A phenylalanine on a helix, with a glutamate as its next neighbor, marks the site considered here on a DUF982 domain-containing protein from Aquamicrobium. The binder is an antibody Fv.

Target sequence: MSTRTFDSPVFVKQSSGLIQEIACLEDALEFLYEWPGERRGPIHATALRACQKAFETDYPLAAARAAFVGFAKSSRILEDITATMPWSHVTSSTAGSARGA

Starting Fv: VH: QVQLVQSGGEVKKPGASVKVSCKASGYTYGNLGISWVRQAPGQGLEWMGWIISDGGKTKYAQKVQGRVSMTIDTHTSTANMELRSLRSDDTAVYYCAKISHFPIGDILISNIDVWGQGTTVTVSS VL: DVVMTQSPLSLPVTLGQPASISCRSSQSLVLINDYTNLSWFQQRPGQSPRRLIYKVSTRASGVPDRFSGSGSGTDFTLKISRVEAEDVGVYYCMQSKGGTSTFGGGTKVEIK

The two are predicted to dock like this:
């Protein structure tokens, strides 16, 4: 259940503009394998290798997550959920400004 | 948001071949993986195989090995399954399904995600 | 070949009551590092199947939390905590160990 779950999810922007949650090693592996071949470079290859290594061995899950984050940054798809949802700080009449989505 | 739309139903005689098409829309990149599953009338689901667009890699269920061929045309995002030497017990609804996948060693880890609407193939003399 | 056996074949339930469906494999489904590729699908009358659960216990997107999966090794269970009218249909387990897949025979859930 939680053996491959990241300590915190990574959020990425889909081509549609929607935000996708990458919560575990399998999510990251599937995303990397579905990534377009023409857009794969050394940073994609590093992330894929790190995530496969973490799946097959005791390679640290946190290191695989960091490699995936590096891929997401280099591909300009990484989302900071708190930075992209400023409404979470809006003082609406009842909910309080600290509540997120 | 992948959608799978399959070709229309067909009536065939024993010994003929059938080709069922499955077009993926909303899919723009990467490796497309398609699994094929059939369901005889009043029966359960039977896995037939999968194909991955990268390299045209396939795996077929033993029951249909030798009679089935699967392809993906990456320009049209269309998967095709051809079943040859049809028998009456090949009468079924044939589904395509998108898989999420990654390889680990020699094994493809795959999970069926989205299903097509199904294509009825009737084999009768 | 891995054989998947489901029970019961037919499961009449009262609305609002729990339902439990069993799936047993002829061999362990455990892969490397305890990964287990066991999925559950729902097929409503006249519809294509849809994924409910994968990796034994992970709910697919949009699946209500009244559906849960559990189990390990060879024995797996799908539970519906409170059956609703829309839950009528046939439920299938599926294994994908070793790159091939096998479905269970199905369990028909109906309202009595």
């Amino acid at each position: 259940m939680s053996t491959r779950t990241f300590d915190s999810p990574v959020f990425v922007k889909q081509s549609s503009g929607l935000i996708q949650e990458i919560a575990c090693l399998e999510d990251a592996l599937e995303f990397l394998y579905e990534w377009p071949g023409e857009r794969r470079g050394p940073i994609h290859a590093t992330a894929l290798r790190a995530c496969q290594k973490a799946f097959e061995t005791d390679y640290p899950l946190a290191a695989a997550r960091a490699a995936f984050v590096g891929f997401a940054k280099s591909s300009r798809i990484l989302e900071d959920i708190t930075a992209t949802m400023p409404w979470s700080h809006v003082t609406s009449s009842t909910a309080g400004s600290a509540r997120g989505a | 948001q992948v959608q799978l739309v399959q070709s229309g139903g067909e009536v065939k005689k024993p010994g003929a071949s059938v080709k069922v098409s499955c077009k993926a829309s909303g899919y723009t990149y990467g490796n497309l993986g398609i699994s094929w599953v059939r369901q005889a009338p009043g029966q359960g689901l039977e896995w037939m195989g999968w194909i991955i667009s990268d390299g045209g890699k396939t795996k077929y269920a033993q029951k249909v090995q030798g009679r089935v061929s699967m392809t993906i045309d990456t320009h049209t995002s269309t998967a095709n399954m051809e079943l040859r030497s049809l028998r009456s017990d090949d009468t079924a609804v044939y589904y395509c399904a998108k898989i999420s996948h990654f390889p680990i060693g020699d094994i493809l880890i795959s999970n069926i995600d989205v299903w097509g609407q199904g294509t009825t193939v009737t084999v009768s003399s | 070949d891995v054989v998947m056996t489901q029970s019961p074949l037919s499961l009449p339930v009262t609305l609002g009551q729990p339902a439990s469906i069993s799936c047993r494999s002829s061999q362990s489904l455990v892969l490397i590092n305890d990964y287990t590729n066991l999925s559950w699908f729902q097929q409503r009358p006249g519809q294509s199947p849809r994924r409910l659960i994968y990796k034994v216990s992970t709910r697919a997107s949009g699946v209500p939390d009244r559906f849960s999966g559990s189990g390990s090794g060879t024995d797996f269970t799908l539970k519906i905590s409170r059956v609703e009218a829309e839950d009528v249909g046939v439920y299938y387990c599926m294994q994908s160990k070793g790159g091939t897949s096998t479905f269970g025979g199905g369990t028909k859930v109906e309202i009595k």

The structures, and the binding verdicts drawn from them, are computed rather than measured. Numbering is sequential along each chain. Binder residues carry H: or L: for heavy or light, while target residues, such as that phenylalanine, Phe55, have no prefix. Each trial modifies the parent sequence, the best design so far, and is compared with it.

## Trial 1: A glycine in CDR-H3

H:G105N replaces a glycine that only grazes Glu56. With this replacement, predicted binding holds steady, and the parent sequence stays. The asparagine's backbone hydrogen-bonds to Glu56, apparently to little benefit.

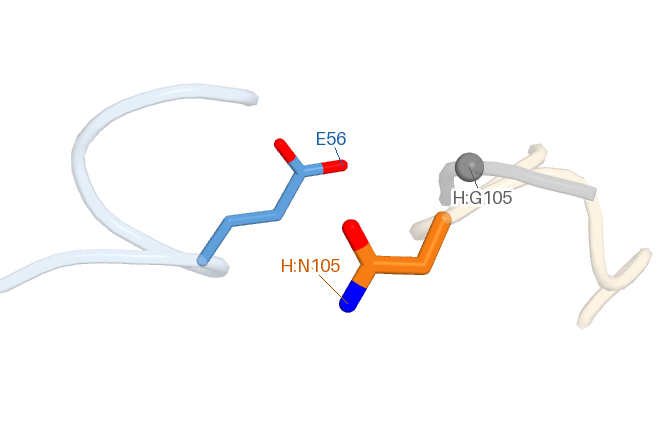
H:G105N beside Glu56, with the old residue in gray, the new one in orange and the target in blue. Only one of the repeated predictions is pictured each time, with dashes for its possible hydrogen bonds; the text goes by what most predictions agree on, which may be fewer bonds.

## Trial 2: A lysine and two isoleucines

H:K98E/H:I104H/L:I32Q alters a CDR-H3 lysine salt-bridged to Glu34 and two isoleucines, in CDR-H3 and CDR-L1, that rest on Phe55 and Glu56. The combination likely makes the Fv a far looser binder and is discarded. No reliable bound arrangement emerges. Repulsion from Glu34 and poorer hydrophobic cover for Phe55 are plausible causes, but they cannot be separated.

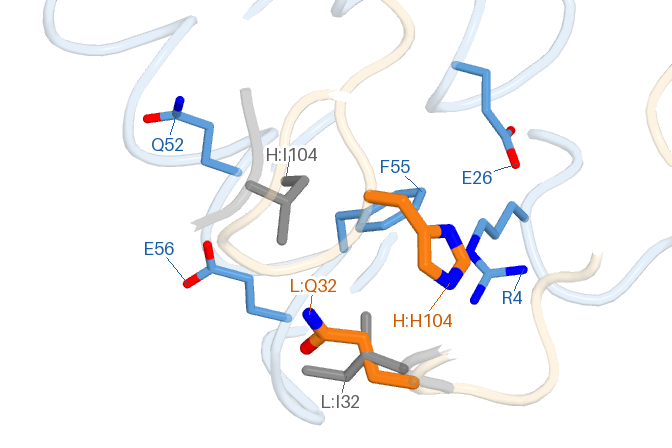
L:I32Q and H:I104H, overlaid on the parent's pose, with Arg4, Glu26, Gln52, Phe55 and Glu56.

## Trial 3: A larger ring in CDR-L1

L:Y35W enlarges a tyrosine lying against Arg4, Glu26 and Phe55. If it is introduced, the computed verdict for binding is impairment, so tyrosine stays. Tryptophan keeps Glu26 and Phe55 but loses Arg4, suggesting that its double ring fits this space less well.

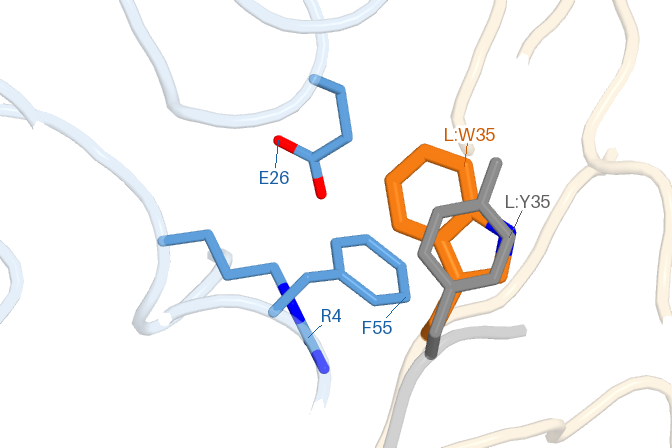
L:Y35W among Arg4, Glu26 and Phe55.

## Trial 4: A positive charge in CDR-H3

H:I99K replaces an isoleucine that scarcely reaches Glu34. With lysine there, modelled binding is about the same, and the replacement is not kept. The lysine also only brushes Glu34. An opposite charge nearby probably offers little unless the groups actually pair.

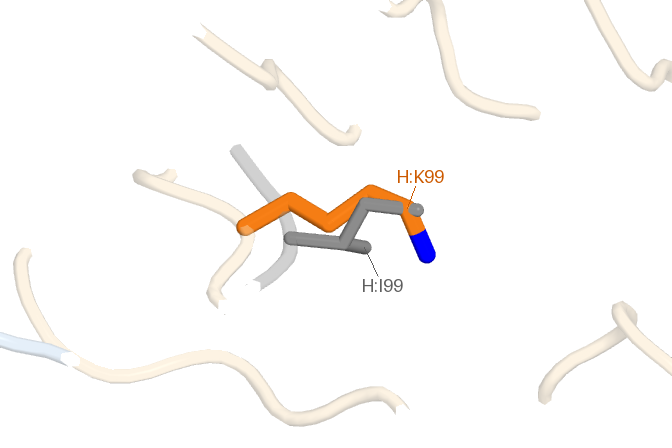
H:I99K, with no target residue near enough to draw.

## Trial 5: An acid in CDR-L1

L:Y35D returns to the tyrosine touching Arg4, Glu26 and Phe55. It is expected to give a much looser binder and is dropped. The complex cannot be modelled with confidence. Aspartate presumably forfeits the ring's packing while bringing negative charge toward Glu26.

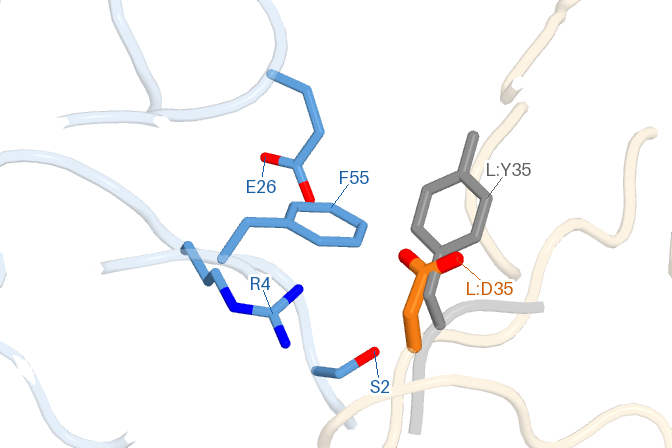
L:Y35D with Ser2, Arg4, Glu26 and Phe55.

## Trial 6: Hydrophobic residues in three loops

H:G30M/H:K98I/L:N33W changes a CDR-H1 glycine that hydrogen-bonds backbone to backbone with Glu34, the lysine paired with Glu34, and a CDR-L1 asparagine bonded to Arg4 and the backbone of Phe55 and Glu56. The predicted verdict is impairment, and the parent sequence stands.

The Fv shifts. Methionine lies against Glu34, isoleucine finds no lasting partner, and tryptophan meets Arg4 and Phe55, keeping the bond to the Phe55 backbone. H:Asp54 gains a hydrogen bond to Tyr33, while H:Ser100 leaves Glu30 and L:Tyr35 leaves Arg4. The missing salt bridge may contribute, though no replacement is tested alone.

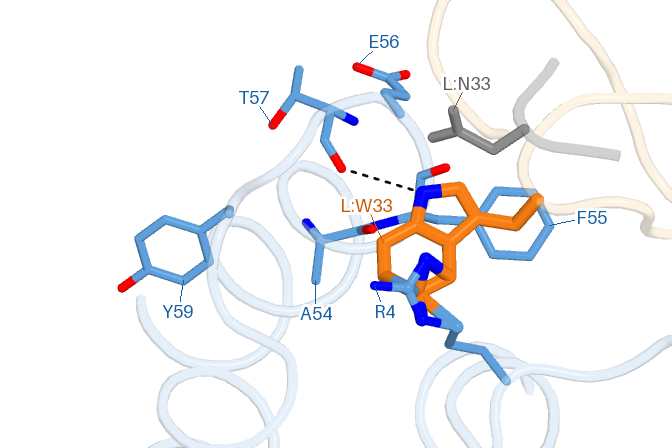
L:N33W with nearby target residues, including Arg4, Phe55 and Glu56.

## Trial 7: Amide to acid in CDR-H3

H:N111D changes an asparagine in marginal contact with Glu30. With it, computed binding hardly moves, and asparagine is retained. The aspartate has no persistent target contact, which may be why its charge is tolerated.

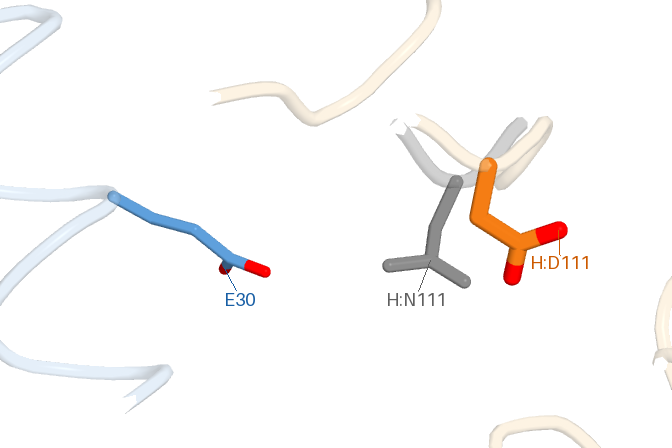
H:N111D near Glu30.

## Trial 8: A longer amide in CDR-L1

L:N33Q lengthens the asparagine bonded to Arg4, Phe55 and Glu56. The Fv is predicted to be neither tighter nor looser, so the parent sequence is unchanged. Glutamine hydrogen-bonds only to Arg4. Neighboring L:Asp34 gains a hydrogen bond to Thr3 and a salt bridge with Arg4, while L:Tyr35 loses Arg4. Gains and losses seem to cancel.

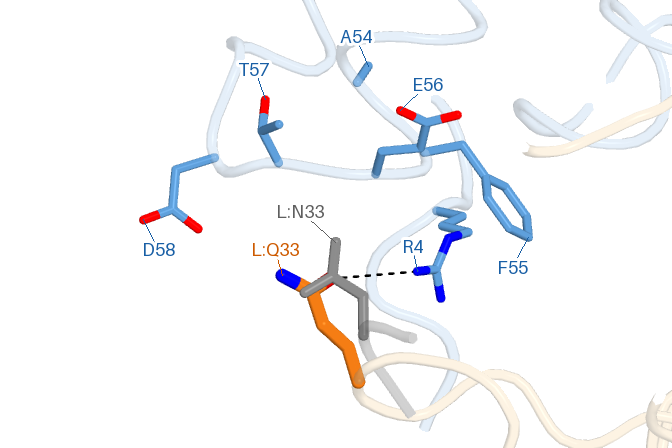
L:N33Q with Arg4 and the stretch from Ala54 to Asp58.

## Trial 9: A hydroxyl in CDR-H3

H:F102Y adds a hydroxyl to a ring seated against the helical residues Glu26, Leu29, Glu30, Tyr33 and Phe55. If it is introduced, the modelled verdict is improvement, and it enters the parent sequence. Tyrosine contacts Leu29, Glu30 and Tyr33, and H:Asp54 gains a hydrogen bond to Tyr33. A slightly more polar ring may suit this partly acidic surface, although the contacts do not clearly explain the gain.

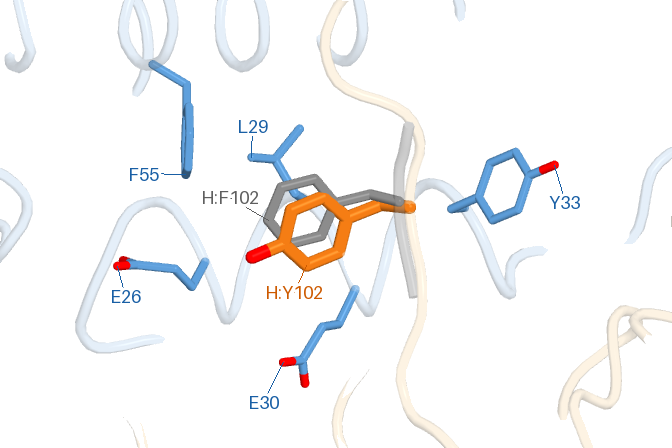
H:F102Y against Glu26, Leu29, Glu30, Tyr33 and Phe55.

## Trial 10: Ring to acid in CDR-H3

H:Y102D replaces the new tyrosine on Leu29, Glu30 and Tyr33. With aspartate, predicted binding weakens sharply, and tyrosine stays. The Fv has no dependable placement. A short carboxylate probably cannot cover Leu29 and is repelled by Glu26 and Glu30.

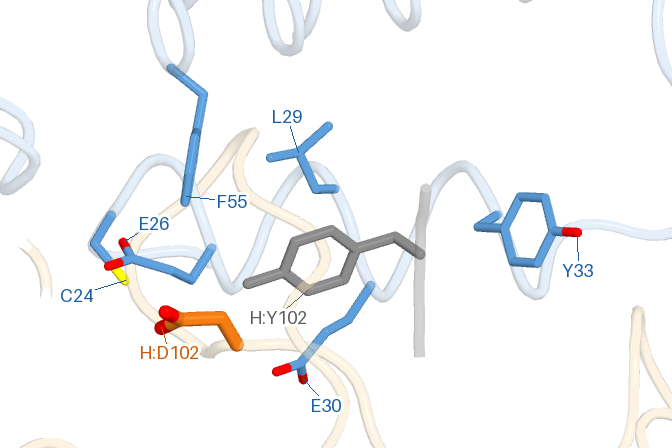
H:Y102D, overlaid on the parent's pose, with target residues including Glu26, Leu29, Glu30 and Tyr33.

## Trial 11: Ring to amide in CDR-H1

H:Y29N removes a ring that, in the current parent sequence, leans on Phe31 and Glu34. The expected result is a binder neither tighter nor looser, and it is not adopted. Asparagine merely skims Glu34 and Pro36, so the ring's packing appears dispensable at this stage.

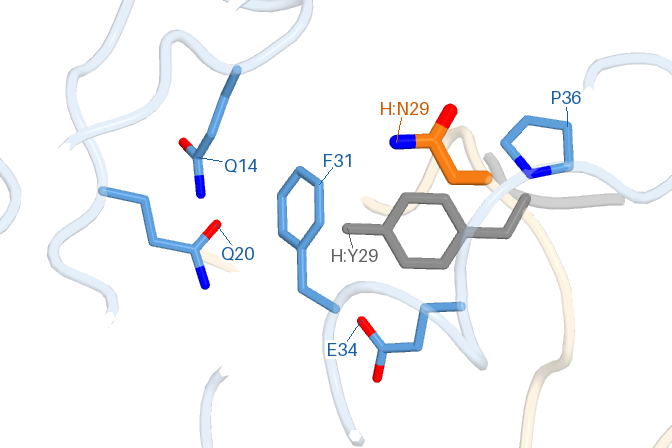
H:Y29N with Gln14, Gln20, Phe31, Glu34 and Pro36.

## Trial 12: Glycine to ring in CDR-H1

H:G30W puts a large side chain on the glycine whose backbone bonds to Glu34. The computed verdict for binding is improvement, and tryptophan is carried forward. It exchanges that hydrogen bond for packing against Pro36 and Gly37. Aromatic faces often sit well on proline rings, which may account for the benefit.

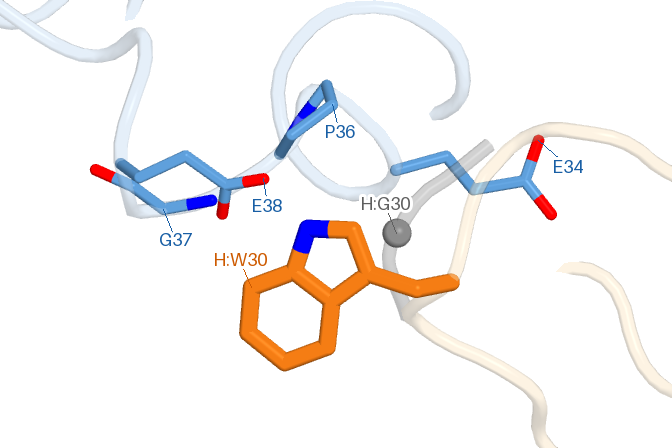
H:G30W beside Glu34, Pro36, Gly37 and Glu38.

## Trial 13: A smaller ring in CDR-L1

L:Y35H again replaces the tyrosine against Arg4, Glu26 and Phe55. With histidine, modelled binding weakens greatly, and the variant is set aside. No trustworthy complex is obtained. Since tryptophan and aspartate also fall short, the position seems to need tyrosine's size and shape, beyond aromatic character alone.

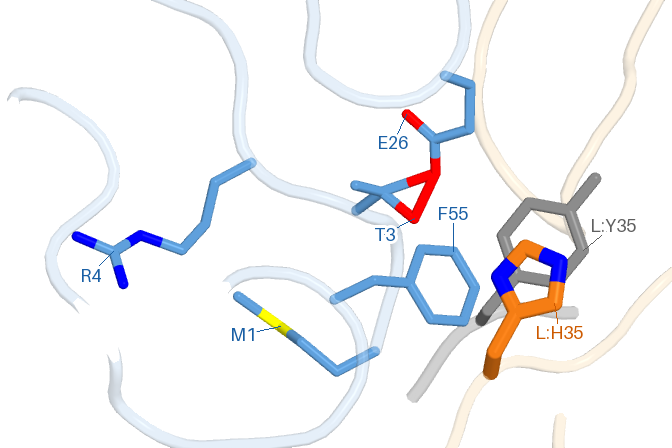
L:Y35H with Met1, Thr3, Arg4, Glu26 and Phe55.

## Trial 14: Redistributing aromatic residues

H:W30D/H:S100Y/L:Y35Q changes the tryptophan on Pro36 and Gly37, a CDR-H3 serine on Glu30, and the same light-chain tyrosine. Together they likely make a far looser binder, and none is kept. The bound geometry is too uncertain to read. Earlier trials make the loss of L:Tyr35 a suspect, but either heavy-chain replacement could contribute.

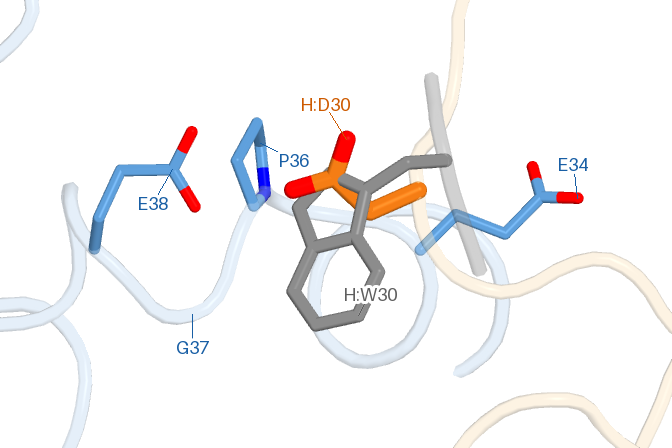
H:W30D, overlaid on the parent's pose, with Glu34, Pro36, Gly37 and Glu38.

## Trial 15: A smaller side chain in CDR-H3

H:H101A trims a histidine that touches Tyr33. If it is introduced, the predicted verdict is improvement, and alanine joins the parent sequence. Alanine still touches Tyr33, while H:Leu108 now reaches Tyr33 and H:Ile109 reaches Phe55. Removing bulk perhaps lets the loop settle closer to both rings.

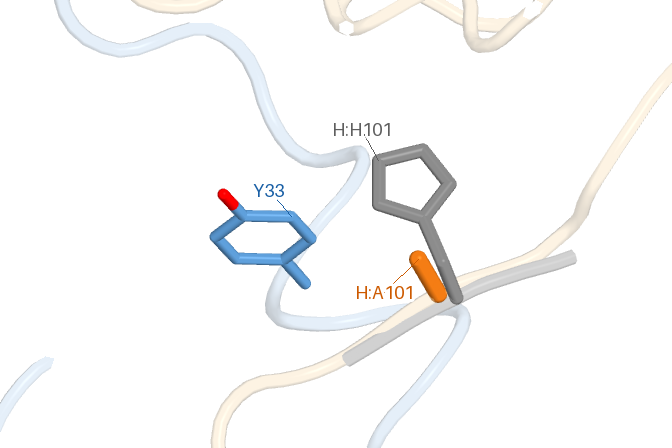
H:H101A next to Tyr33.

## Trial 16: Three replacements along CDR-H3

H:S100R/H:Y102F/H:I107L changes the serine on Glu30, the tyrosine now touching Glu26, Leu29, Glu30, Tyr33 and Phe55, and an isoleucine without stable target contact. With these replacements, computed binding improves, and all three are kept.

Arginine lies along Glu30 and Glu34 and forms salt bridges with both. Phenylalanine retains the ring's contacts except Tyr33, and leucine remains unengaged. The salt bridges are an attractive explanation, since trial 9 favored tyrosine over phenylalanine, but no variant isolates the arginine.

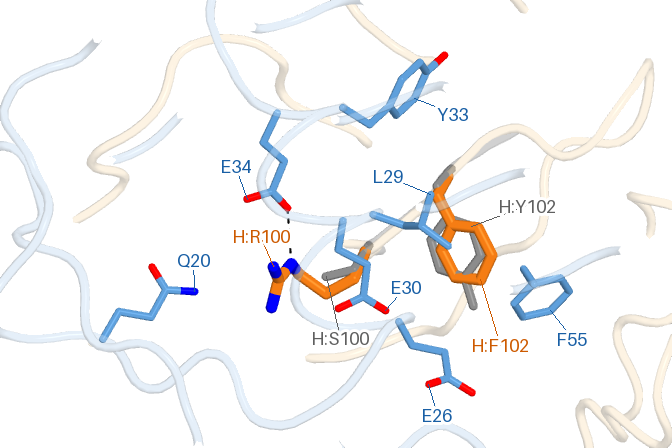
H:Y102F and H:S100R with target residues including Glu26, Leu29, Glu30, Glu34 and Phe55.

## Trial 17: Two rings and an isoleucine

H:W30Y/H:F102I/L:I32K changes the tryptophan on Pro36, the phenylalanine on Glu26, Leu29, Glu30 and Phe55, and the isoleucine on Phe55 and Glu56. The Fv is predicted to become a far looser binder, so the parent sequence remains.

Tyrosine still covers Pro36, but H:Ile102 misses Phe55, and lysine hardly meets Phe55 or Glu56. H:Ile109 also loses Phe55 and H:Ile104 loses Gln52, although H:Thr28 gains a hydrogen bond to Ser15. Uncovering Phe55 is a likely cause, with each replacement's share unknown.

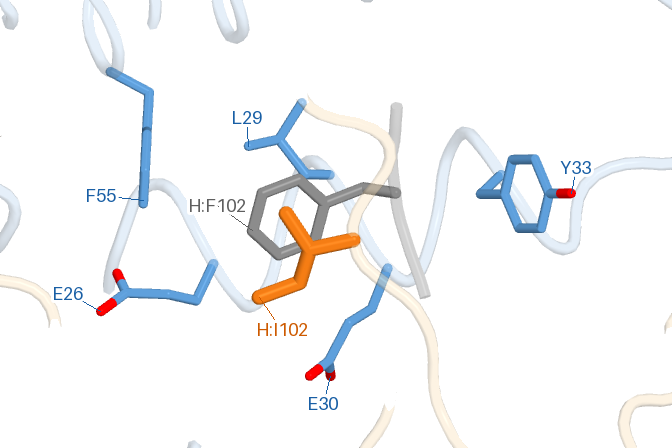
H:F102I with Glu26, Leu29, Glu30, Tyr33 and Phe55.

## What the target asks of a binder

The best design overall comes from trial 16 and is predicted to bind far better than the start, through a confidently modelled interface. Its net replacements are H:G30W/H:S100R/H:H101A/H:I107L, with H:Phe102 restored.

Final Fv: VH: QVQLVQSGGEVKKPGASVKVSCKASGYTYWNLGISWVRQAPGQGLEWMGWIISDGGKTKYAQKVQGRVSMTIDTHTSTANMELRSLRSDDTAVYYCAKIRAFPIGDLLISNIDVWGQGTTVTVSS VL: DVVMTQSPLSLPVTLGQPASISCRSSQSLVLINDYTNLSWFQQRPGQSPRRLIYKVSTRASGVPDRFSGSGSGTDFTLKISRVEAEDVGVYYCMQSKGGTSTFGGGTKVEIK

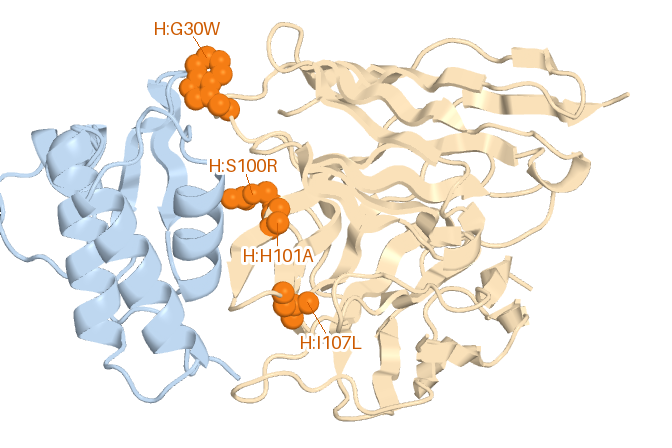
The whole final complex, with the target in pale blue, the binder in pale orange and side chains that differ from the start as orange spheres.

The predictions favor aromatic and hydrophobic cover around Phe55, supplied by L:Tyr35, L:Ile32, H:Phe102, H:Ile104 and H:Ile109. Tyrosine outperforms every alternative tried at L:35, while H:102 accepts phenylalanine or tyrosine. They also favor a small residue at H:101 beside Tyr33 and a broad ring at H:30 over Pro36.

Along the acidic helix, the favored design places positive charges where they can pair directly: L:Lys55 with Glu26, H:Lys98 with Glu34, and H:Arg100 with Glu30 and Glu34. Polar replacements at the marginal positions H:99, H:105 and H:111 change little. The predictions argue against aspartate at L:35 or H:102, and against combinations that remove H:Lys98 or strip the packing from Phe55.